Designing a nanobody against an ORF6C domain protein

A tryptophan, flanked closely by two glutamates, is the most distinctive residue of this site on an ORF6C domain-containing protein from Flavobacteriales. The surface around it is almost entirely helical and mixes charged side chains with hydrophobic ones. Our binder is a nanobody, numbered sequentially along its chain and not by an antibody scheme.

Target: MSEINQNIIGDNNLQVGTNNGQIIQTKQIKQVTEVLHDPNQHITDAQALEIRNKITELVDMLASTGKNKGSLFKQEYNTFYKEFKISSYKLLPKDKYEEALIWLRKRNAYKGKKVLRQGNKEEWRKEQYTAIYFKAGNLGMSKEELYLFATEKLALKKPLTSLKELSDTRLEKLYKYIIVKE

Starting nanobody: QVQLQESGGGLVQAGGSLRLSCAASGNTFIIKRMGWYRQAPGKERELVASISLIGRTNYADSVKGRFTISRDNAKNTVYLQMNSLKPEDTAVYYCAAGSSPEGFLTPLPLEDVDYWGQGTQVTVSS

Predicted structure:
Amino acid sequence: MSEINQNIIGDNNLQVGTNNGQIIQTKQIKQVTEVLHDPNQHITDAQALEIRNKITELVDMLASTGKNKGSLFKQEYNTFYKEFKISSYKLLPKDKYEEALIWLRKRNAYKGKKVLRQGNKEEWRKEQYTAIYFKAGNLGMSKEELYLFATEKLALKKPLTSLKELSDTRLEKLYKYIIVKE
Amino acid sequence: QVQLQESGGGLVQAGGSLRLSCAASGNTFIIKRMGWYRQAPGKERELVASISLIGRTNYADSVKGRFTISRDNAKNTVYLQMNSLKPEDTAVYYCAAGSSPEGFLTPLPLEDVDYWGQGTQVTVSS
Repeated sequence: MSEINQNIIGDNNLQVGTNNGQIIQTKQIKQVTEVLHDPNQHITDAQALEIRNKITELVDMLASTGKNKGSLFKQEYNTFYKEFKISSYKLLPKDKYEEALIWLRKRNAYKGKKVLRQGNKEEWRKEQYTAIYFKAGNLGMSKEELYLFATEKLALKKPLTSLKELSDTRLEKLYKYIIVKE
Repeated sequence: QVQLQESGGGLVQAGGSLRLSCAASGNTFIIKRMGWYRQAPGKERELVASISLIGRTNYADSVKGRFTISRDNAKNTVYLQMNSLKPEDTAVYYCAAGSSPEGFLTPLPLEDVDYWGQGTQVTVSS
């Protein structure tokens, strides 16, 4: 009764339907049951707090770029819910807890590198120029040969006259092309 | 494929100095950041120092002011000058390298290390 609760009508319940939170088809009446927290199936309050703290850390880091925190919370919670197929972080299955921590750690690392690039754009570009010129010099390429290579590989409409003319995306692509050149 | 070879380890008295070298060979142009890890017996491997292709450095708090990392890109070699050595610096020192595109932006965390050296023992006697 307490675990499956609903108000029920014709087919129900007790609040929350008897079925594991999935929409259950019957021949006559469909009943949609809200999933109740069950300490035998779902994470503990302490574990839920840790997940919330990890998402908050991620949102705080993303918000350092000036983005709206409210929108970021919606985005990151929705992404987490879609990944783990849940409607609330407190309803994470207990056997998924370690997987969720690993997933959040990886997402934080990935997003953190993007934020670092955005906050250090000129230094990031300097690193790319340095790597490109270093490889080109080892290949015996002149600047003119490098710019011709870049113009052709990036399909530029005008001949390149400086790496500074390239967008971040094109600069990154040029690095990927030159680093494998023989 | 990148190979890393350390040298310069040994026994030294407290207060002394050592200079470690790590030469990279193979496809070294993919390396964005190099550095040194160390591991004392019974302890986890920890980052000591790292340096990016453009010379941006990072140091563990325990070695700041005493250790200096430097890099010679033409020789594909990184150096760790260790001054004012303490018994607590006793460990196996591992050269480490990463090829992540954002390599200079991070201090070379363990998950970004793609290549390891074999390690060189540094022992500091009291």

At the start, binder F104 in CDR3 rests against that tryptophan, target W124, and the glutamates E123 and E127. CDR2 lies along the same helix, while CDR1 reaches toward target F134 and I179. Each step edits the template, meaning the best design so far, and is compared with it. Edits always name binder residues. All structures and binding outcomes here come from computation, and none has been measured.

Step 1, L53Q+I54R, makes the nanobody less likely to bind, by the model. In CDR2, L53 lies against target T130 and A131, and I54 against K126, E127 and T130. The variant cannot be placed with confidence. Perhaps polar side chains cover this helix face poorly, though the two edits cannot be judged separately.

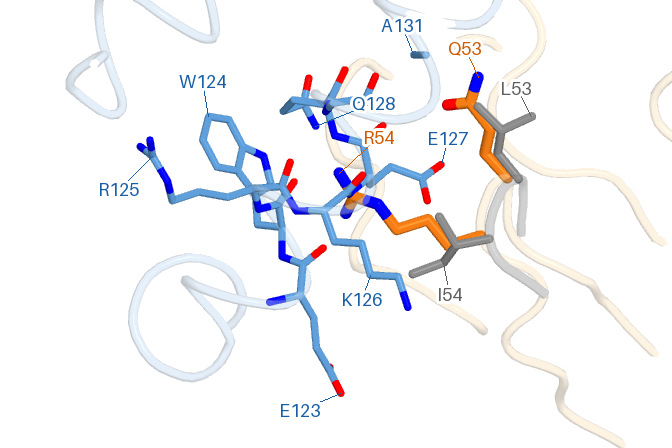
L53Q+I54R laid onto the earlier pose near target K126, E127 and A131, with old side chains gray, new ones orange and target residues blue. Dashes in these pictures mark polar contacts in a single prediction; the text follows the consensus of the predictions, so the two can differ.

With K32R+T106L, step 2 gives what is expected to be a stronger binder. In CDR1, K32 hydrogen-bonds to target Q128 and leans on Y175. R32 keeps the hydrogen bond and adds a salt bridge to E127, as suits a broad guanidinium group with several donors. In CDR3, T106 only grazes target K113 and L116, whereas L106 settles against L116. Either edit could account for the gain, and both enter the template.

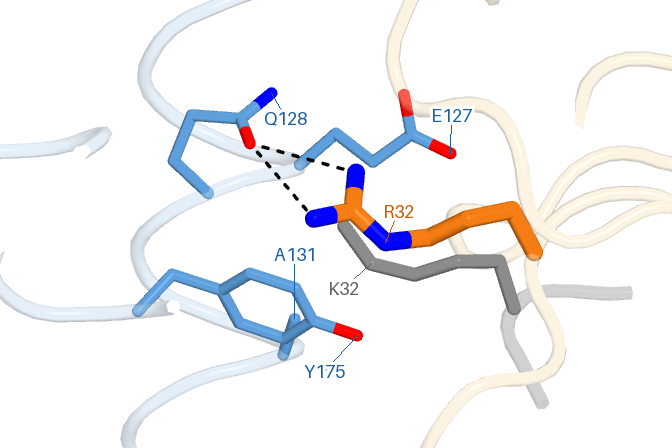
K32R with target E127, Q128, A131 and Y175.

Step 3 tries I30F+L106I, and the expected binding is far weaker. The template has I30 against target I179 and L106 against L116, but the variant has no reliable pose. Both edits remain hydrophobic, which suggests that shape matters: phenylalanine is bulkier, and isoleucine branches closer to the backbone than leucine.

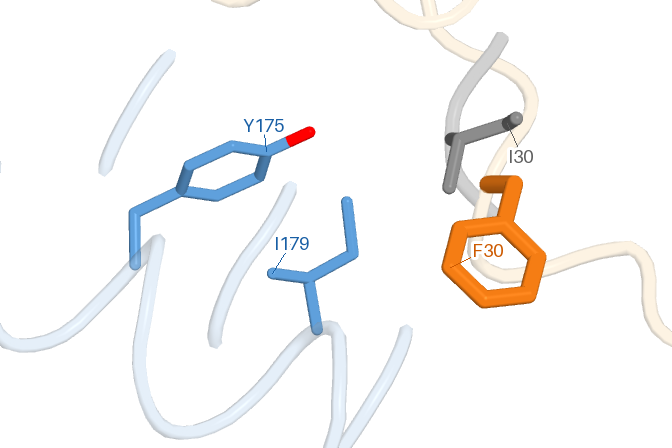
I30F beside target Y175 and I179.

S52A, in step 4, leaves the modelled chance of binding about the same. S52 in CDR2 only brushes target E127, and A52 makes no lasting contact, while binder I54 loses touch with K126. The hydroxyl seems to contribute little, and the template stays.

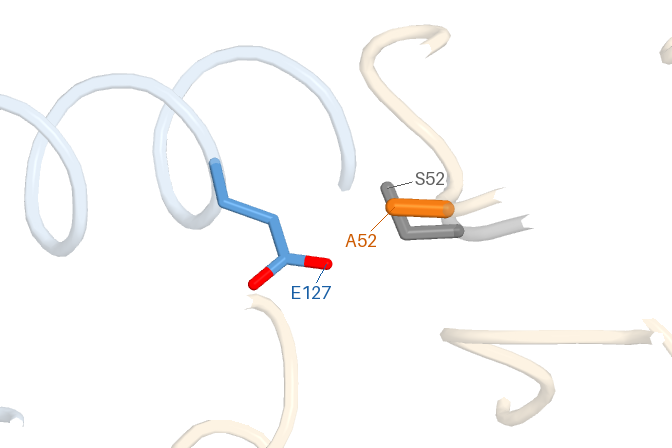
S52A near target E127.

In step 5, F29K+I30F+R32P is much less likely to bind, by the model. These CDR1 edits replace F29, which covers target F134, K135, N138 and I179, along with I30 on I179 and R32 on E127 and Q128. No convincing pose emerges. I30F recurs from step 3, making it a suspect, though it is never tested alone.

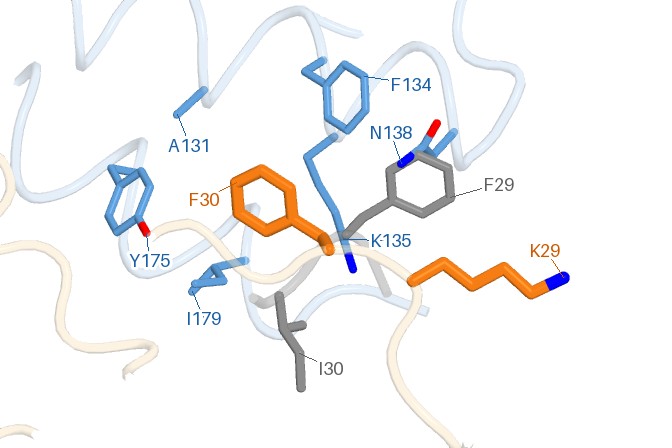
F29K and I30F near target F134, K135, N138 and I179.

A far weaker binder is expected from step 6, F29D+R32W+L106Y. Position 29 trades its packing ring for a small acid, position 32 gives up the charge that pairs with target E127, and a large ring replaces the leucine on L116. The model finds no dependable placement, so we cannot say which change does the damage.

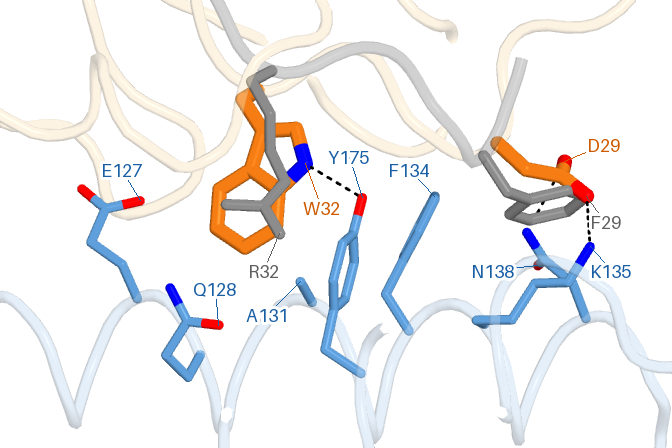
F29D and R32W near target E127, Q128, F134 and K135.

Step 7 combines I30L+S52D+F104M, and binding becomes much less likely in the model. L30 still meets target I179, and M104 still meets E123, W124 and E127. D52, however, puts a negative charge close to E127, where serine was neutral. Repulsion is a plausible cause, though methionine may also fit less well than the ring it replaces.

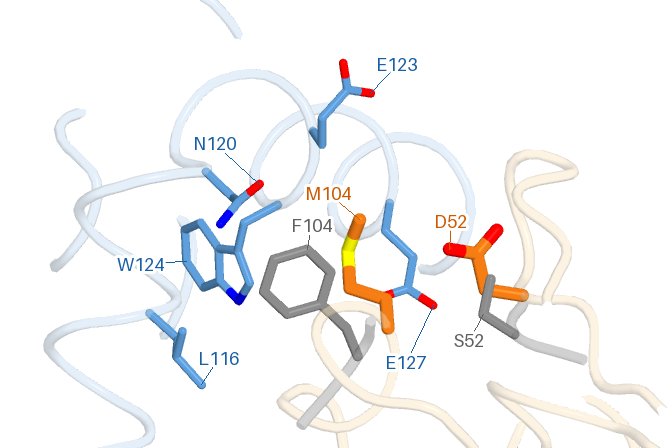
S52D and F104M with target E123, W124 and E127.

For step 8, R32P+R56N+S99D, the expected strength of binding is essentially unchanged. The pose shifts. P32 gives up the polar bonds to target E127 and Q128 and sits on A131 and F134, while N56 in CDR2 drops the salt bridge to E123. In CDR3, position 99 goes from no steady contact to touching F134 and pairing with K135. Binder N27 gains a hydrogen bond to the F134 backbone, but I30 leaves I179. Gains and losses appear to cancel, and the template is kept.

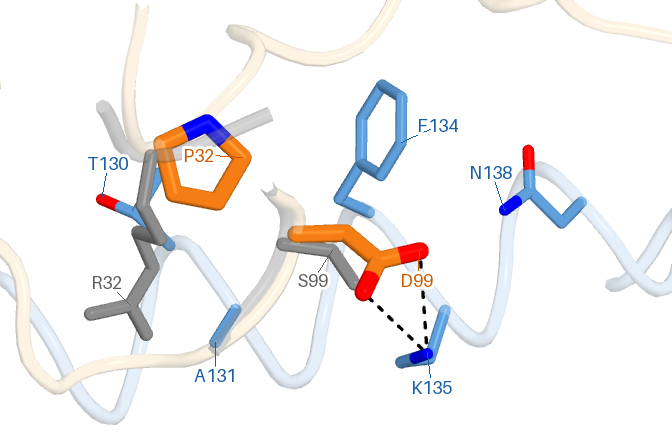
R32P and S99D near target A131, F134 and K135, with the old binder laid onto the new pose.

Step 9 is F29S alone, and the model finds it more likely to bind. The phenylalanine spreads over target F134, K135, N138 and I179. Serine keeps only K135 and N138, but now hydrogen-bonds to N138, and binder R32 gains contact with A131. A small hydroxyl apparently suits these polar neighbors better than a large ring does. F29S joins the template.

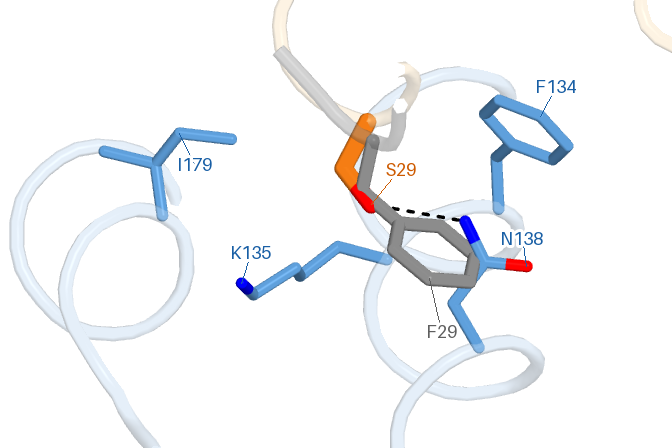
F29S with target F134, K135, N138 and I179.

R56H, in step 10, is expected to bind about as well as the template. Arginine forms a salt bridge with target E123, and histidine has no steady partner. That bridge seems to be worth little, as is common for charge pairs exposed to water. The template does not change.

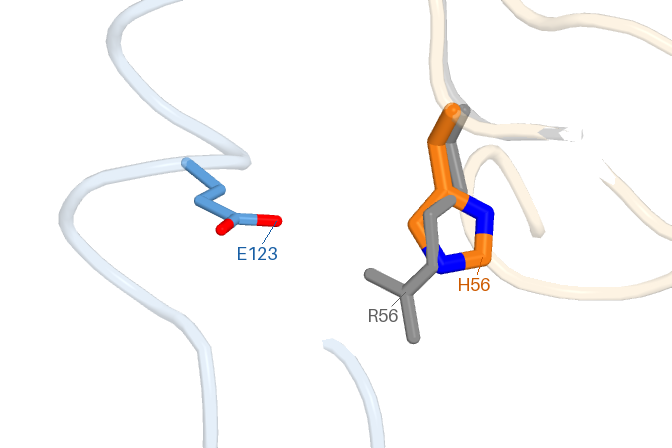
R56H near target E123.

Step 11, R32F+F104M+E111R, is expected to be a much weaker binder. Phenylalanine cannot make the bonds that R32 forms with target E127 and Q128, and methionine removes the ring against W124. E111 in CDR3 has only a glancing contact with target R105. Without a trustworthy pose, we can only suspect the two well-engaged positions.

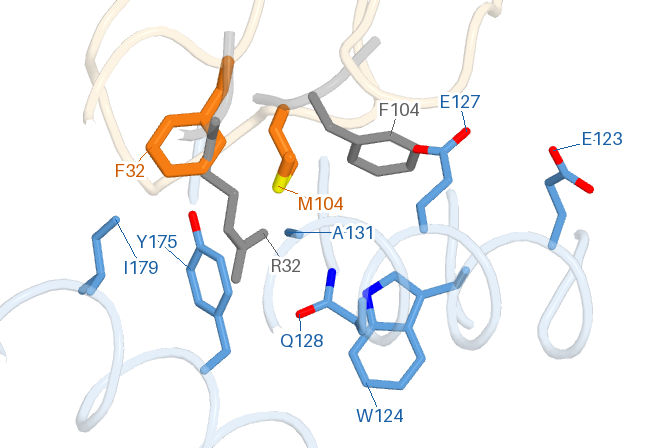
R32F and F104M near target W124, E127 and Q128.

In step 12, S29G+F104L+L105P lowers the modelled likelihood of binding. Glycine loses the hydrogen bond to target N138. L104 keeps the same neighbors as F104, and P105 touches L116 as well as the N120 that leucine meets. CDR2 even gains a hydrogen bond, from binder S52 to target E127. The lost hydroxyl or the lost ring may outweigh these gains, but the contacts do not settle it.

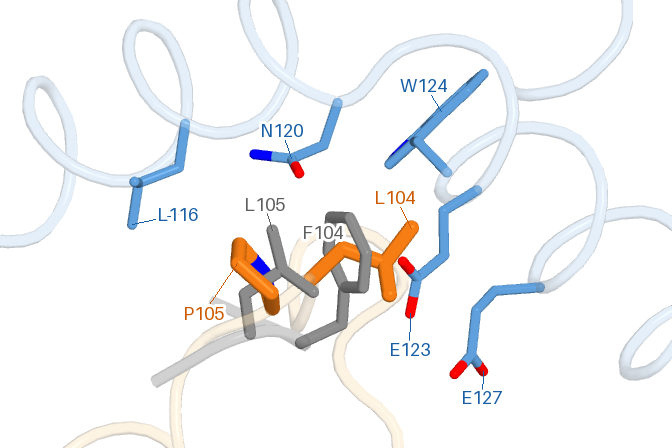
F104L and L105P with target L116, N120 and W124.

Step 13 tests F104K by itself, and the result is far less likely to bind, by the model. Phenylalanine lies against target E123, W124 and E127, whereas lysine leaves all of them and just skims L116. A new salt bridge from binder R33 to E127 does not compensate. Despite the glutamates, this spot seems to call for nonpolar surface against the tryptophan.

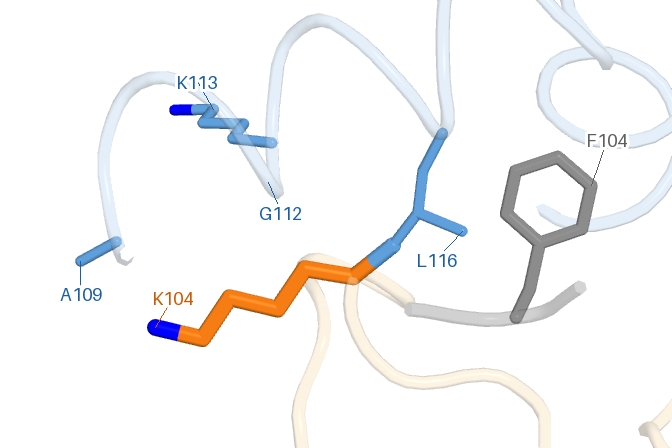
F104K near target K113 and L116, with the old binder laid onto the new pose.

From P101D+G103N, step 14, we expect a weaker binder. In CDR3, P101 lightly touches target W124, E127, Q128 and Y175, and D101 retains only Y175. Position 103 trades a faint contact with K113 for one with L116. Such light contacts explain little, but proline and glycine often set a loop's shape, and these may help position F104.

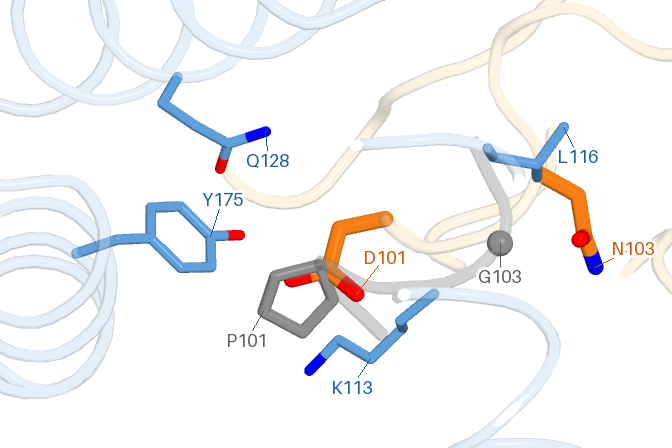
P101D and G103N near target K113, L116, Q128 and Y175.

Step 15, R32Y+F104I+D112S, sharply reduces the chance of binding in the model. It removes the R32 salt bridge to target E127, the ring against W124, and the salt bridge from D112 in CDR3 to target K113. No credible pose results. As in step 11, positions 32 and 104 change together, so the blame cannot be divided.

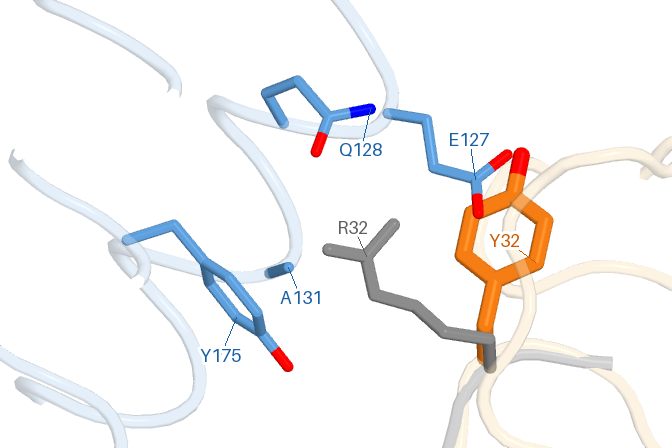
R32Y laid onto the earlier pose near target E127, Q128, A131 and Y175.

Step 16 brings R56H+P109R+E111P, which is expected to be a stronger binder. P109 in CDR3 has no steady contact, but R109 lies against target T56 and forms a salt bridge with D60, despite the like charge of K69 nearby. Binder L106 now also reaches D60 and M61, and F104 reaches L116. H56 and P111 have no steady partners, and the bridge from D112 to K113 is lost. Since R56H alone changes little, the gain probably comes from the CDR3 edits, which are not tested apart. All three pass into the template.

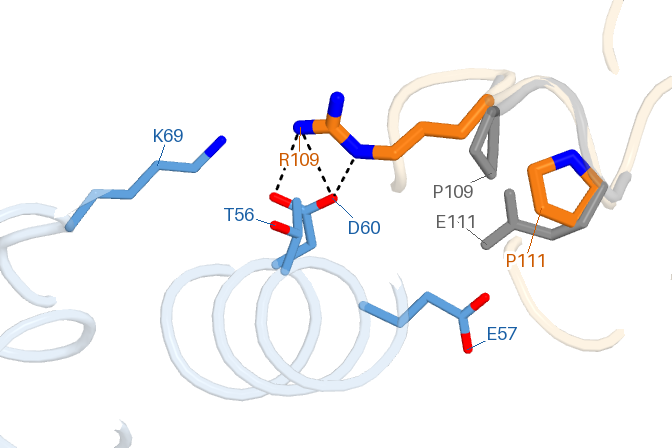
P109R and E111P near target T56, D60 and K69, with the old binder laid onto the new pose.

In step 17, L106R+R109Y is less likely to bind, by the model. Leucine covers target D60, M61 and L116, but arginine keeps only L116. Y109 loses the contact with T56 and the salt bridge to D60. Both edits withdraw CDR3 contacts from the region around D60, which probably explains the decline.

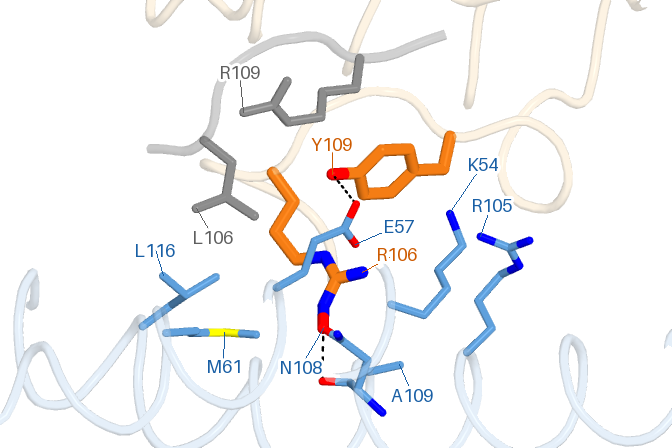
L106R and R109Y near target E57, M61 and L116.

The best design overall is the template from step 16, carrying F29S+K32R+R56H+T106L+P109R+E111P. It is expected to be a far stronger binder than the start, although its predicted interface is only moderately confident.

Final nanobody: QVQLQESGGGLVQAGGSLRLSCAASGNTSIIRRMGWYRQAPGKERELVASISLIGHTNYADSVKGRFTISRDNAKNTVYLQMNSLKPEDTAVYYCAAGSSPEGFLLPLRLPDVDYWGQGTQVTVSS

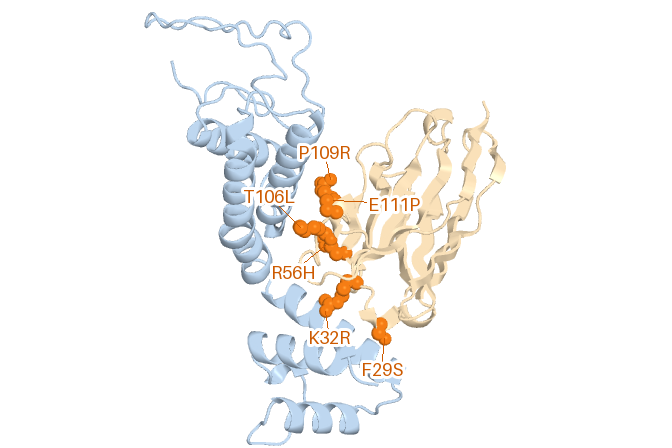
The final complex, with the target pale blue, the binder pale orange and side chains that differ from the start as orange spheres.

What does this target want? The predictions favor phenylalanine at binder position 104 against target W124, supported by leucine at 106 on M61 and L116. They favor arginine at 32, facing E127 and Q128, and at 109, facing D60, although both arginines and L106 arrive alongside other edits. At 29 they favor a small serine that can hydrogen-bond to N138. The best design also keeps hydrophobic I30 on target I179, L53 and I54 along the helix bearing E127, and L105 by N120. The salt bridges from binder positions 56 and 112 appear dispensable.

The clearest thing the predictions disfavor is lysine at 104. On the weaker evidence of combined edits, they also argue against other replacements there, aromatic rings at 30 or 32, an acid at 52 beside target E127, polar residues at 53 and 54, and losing the proline and glycine at 101 and 103.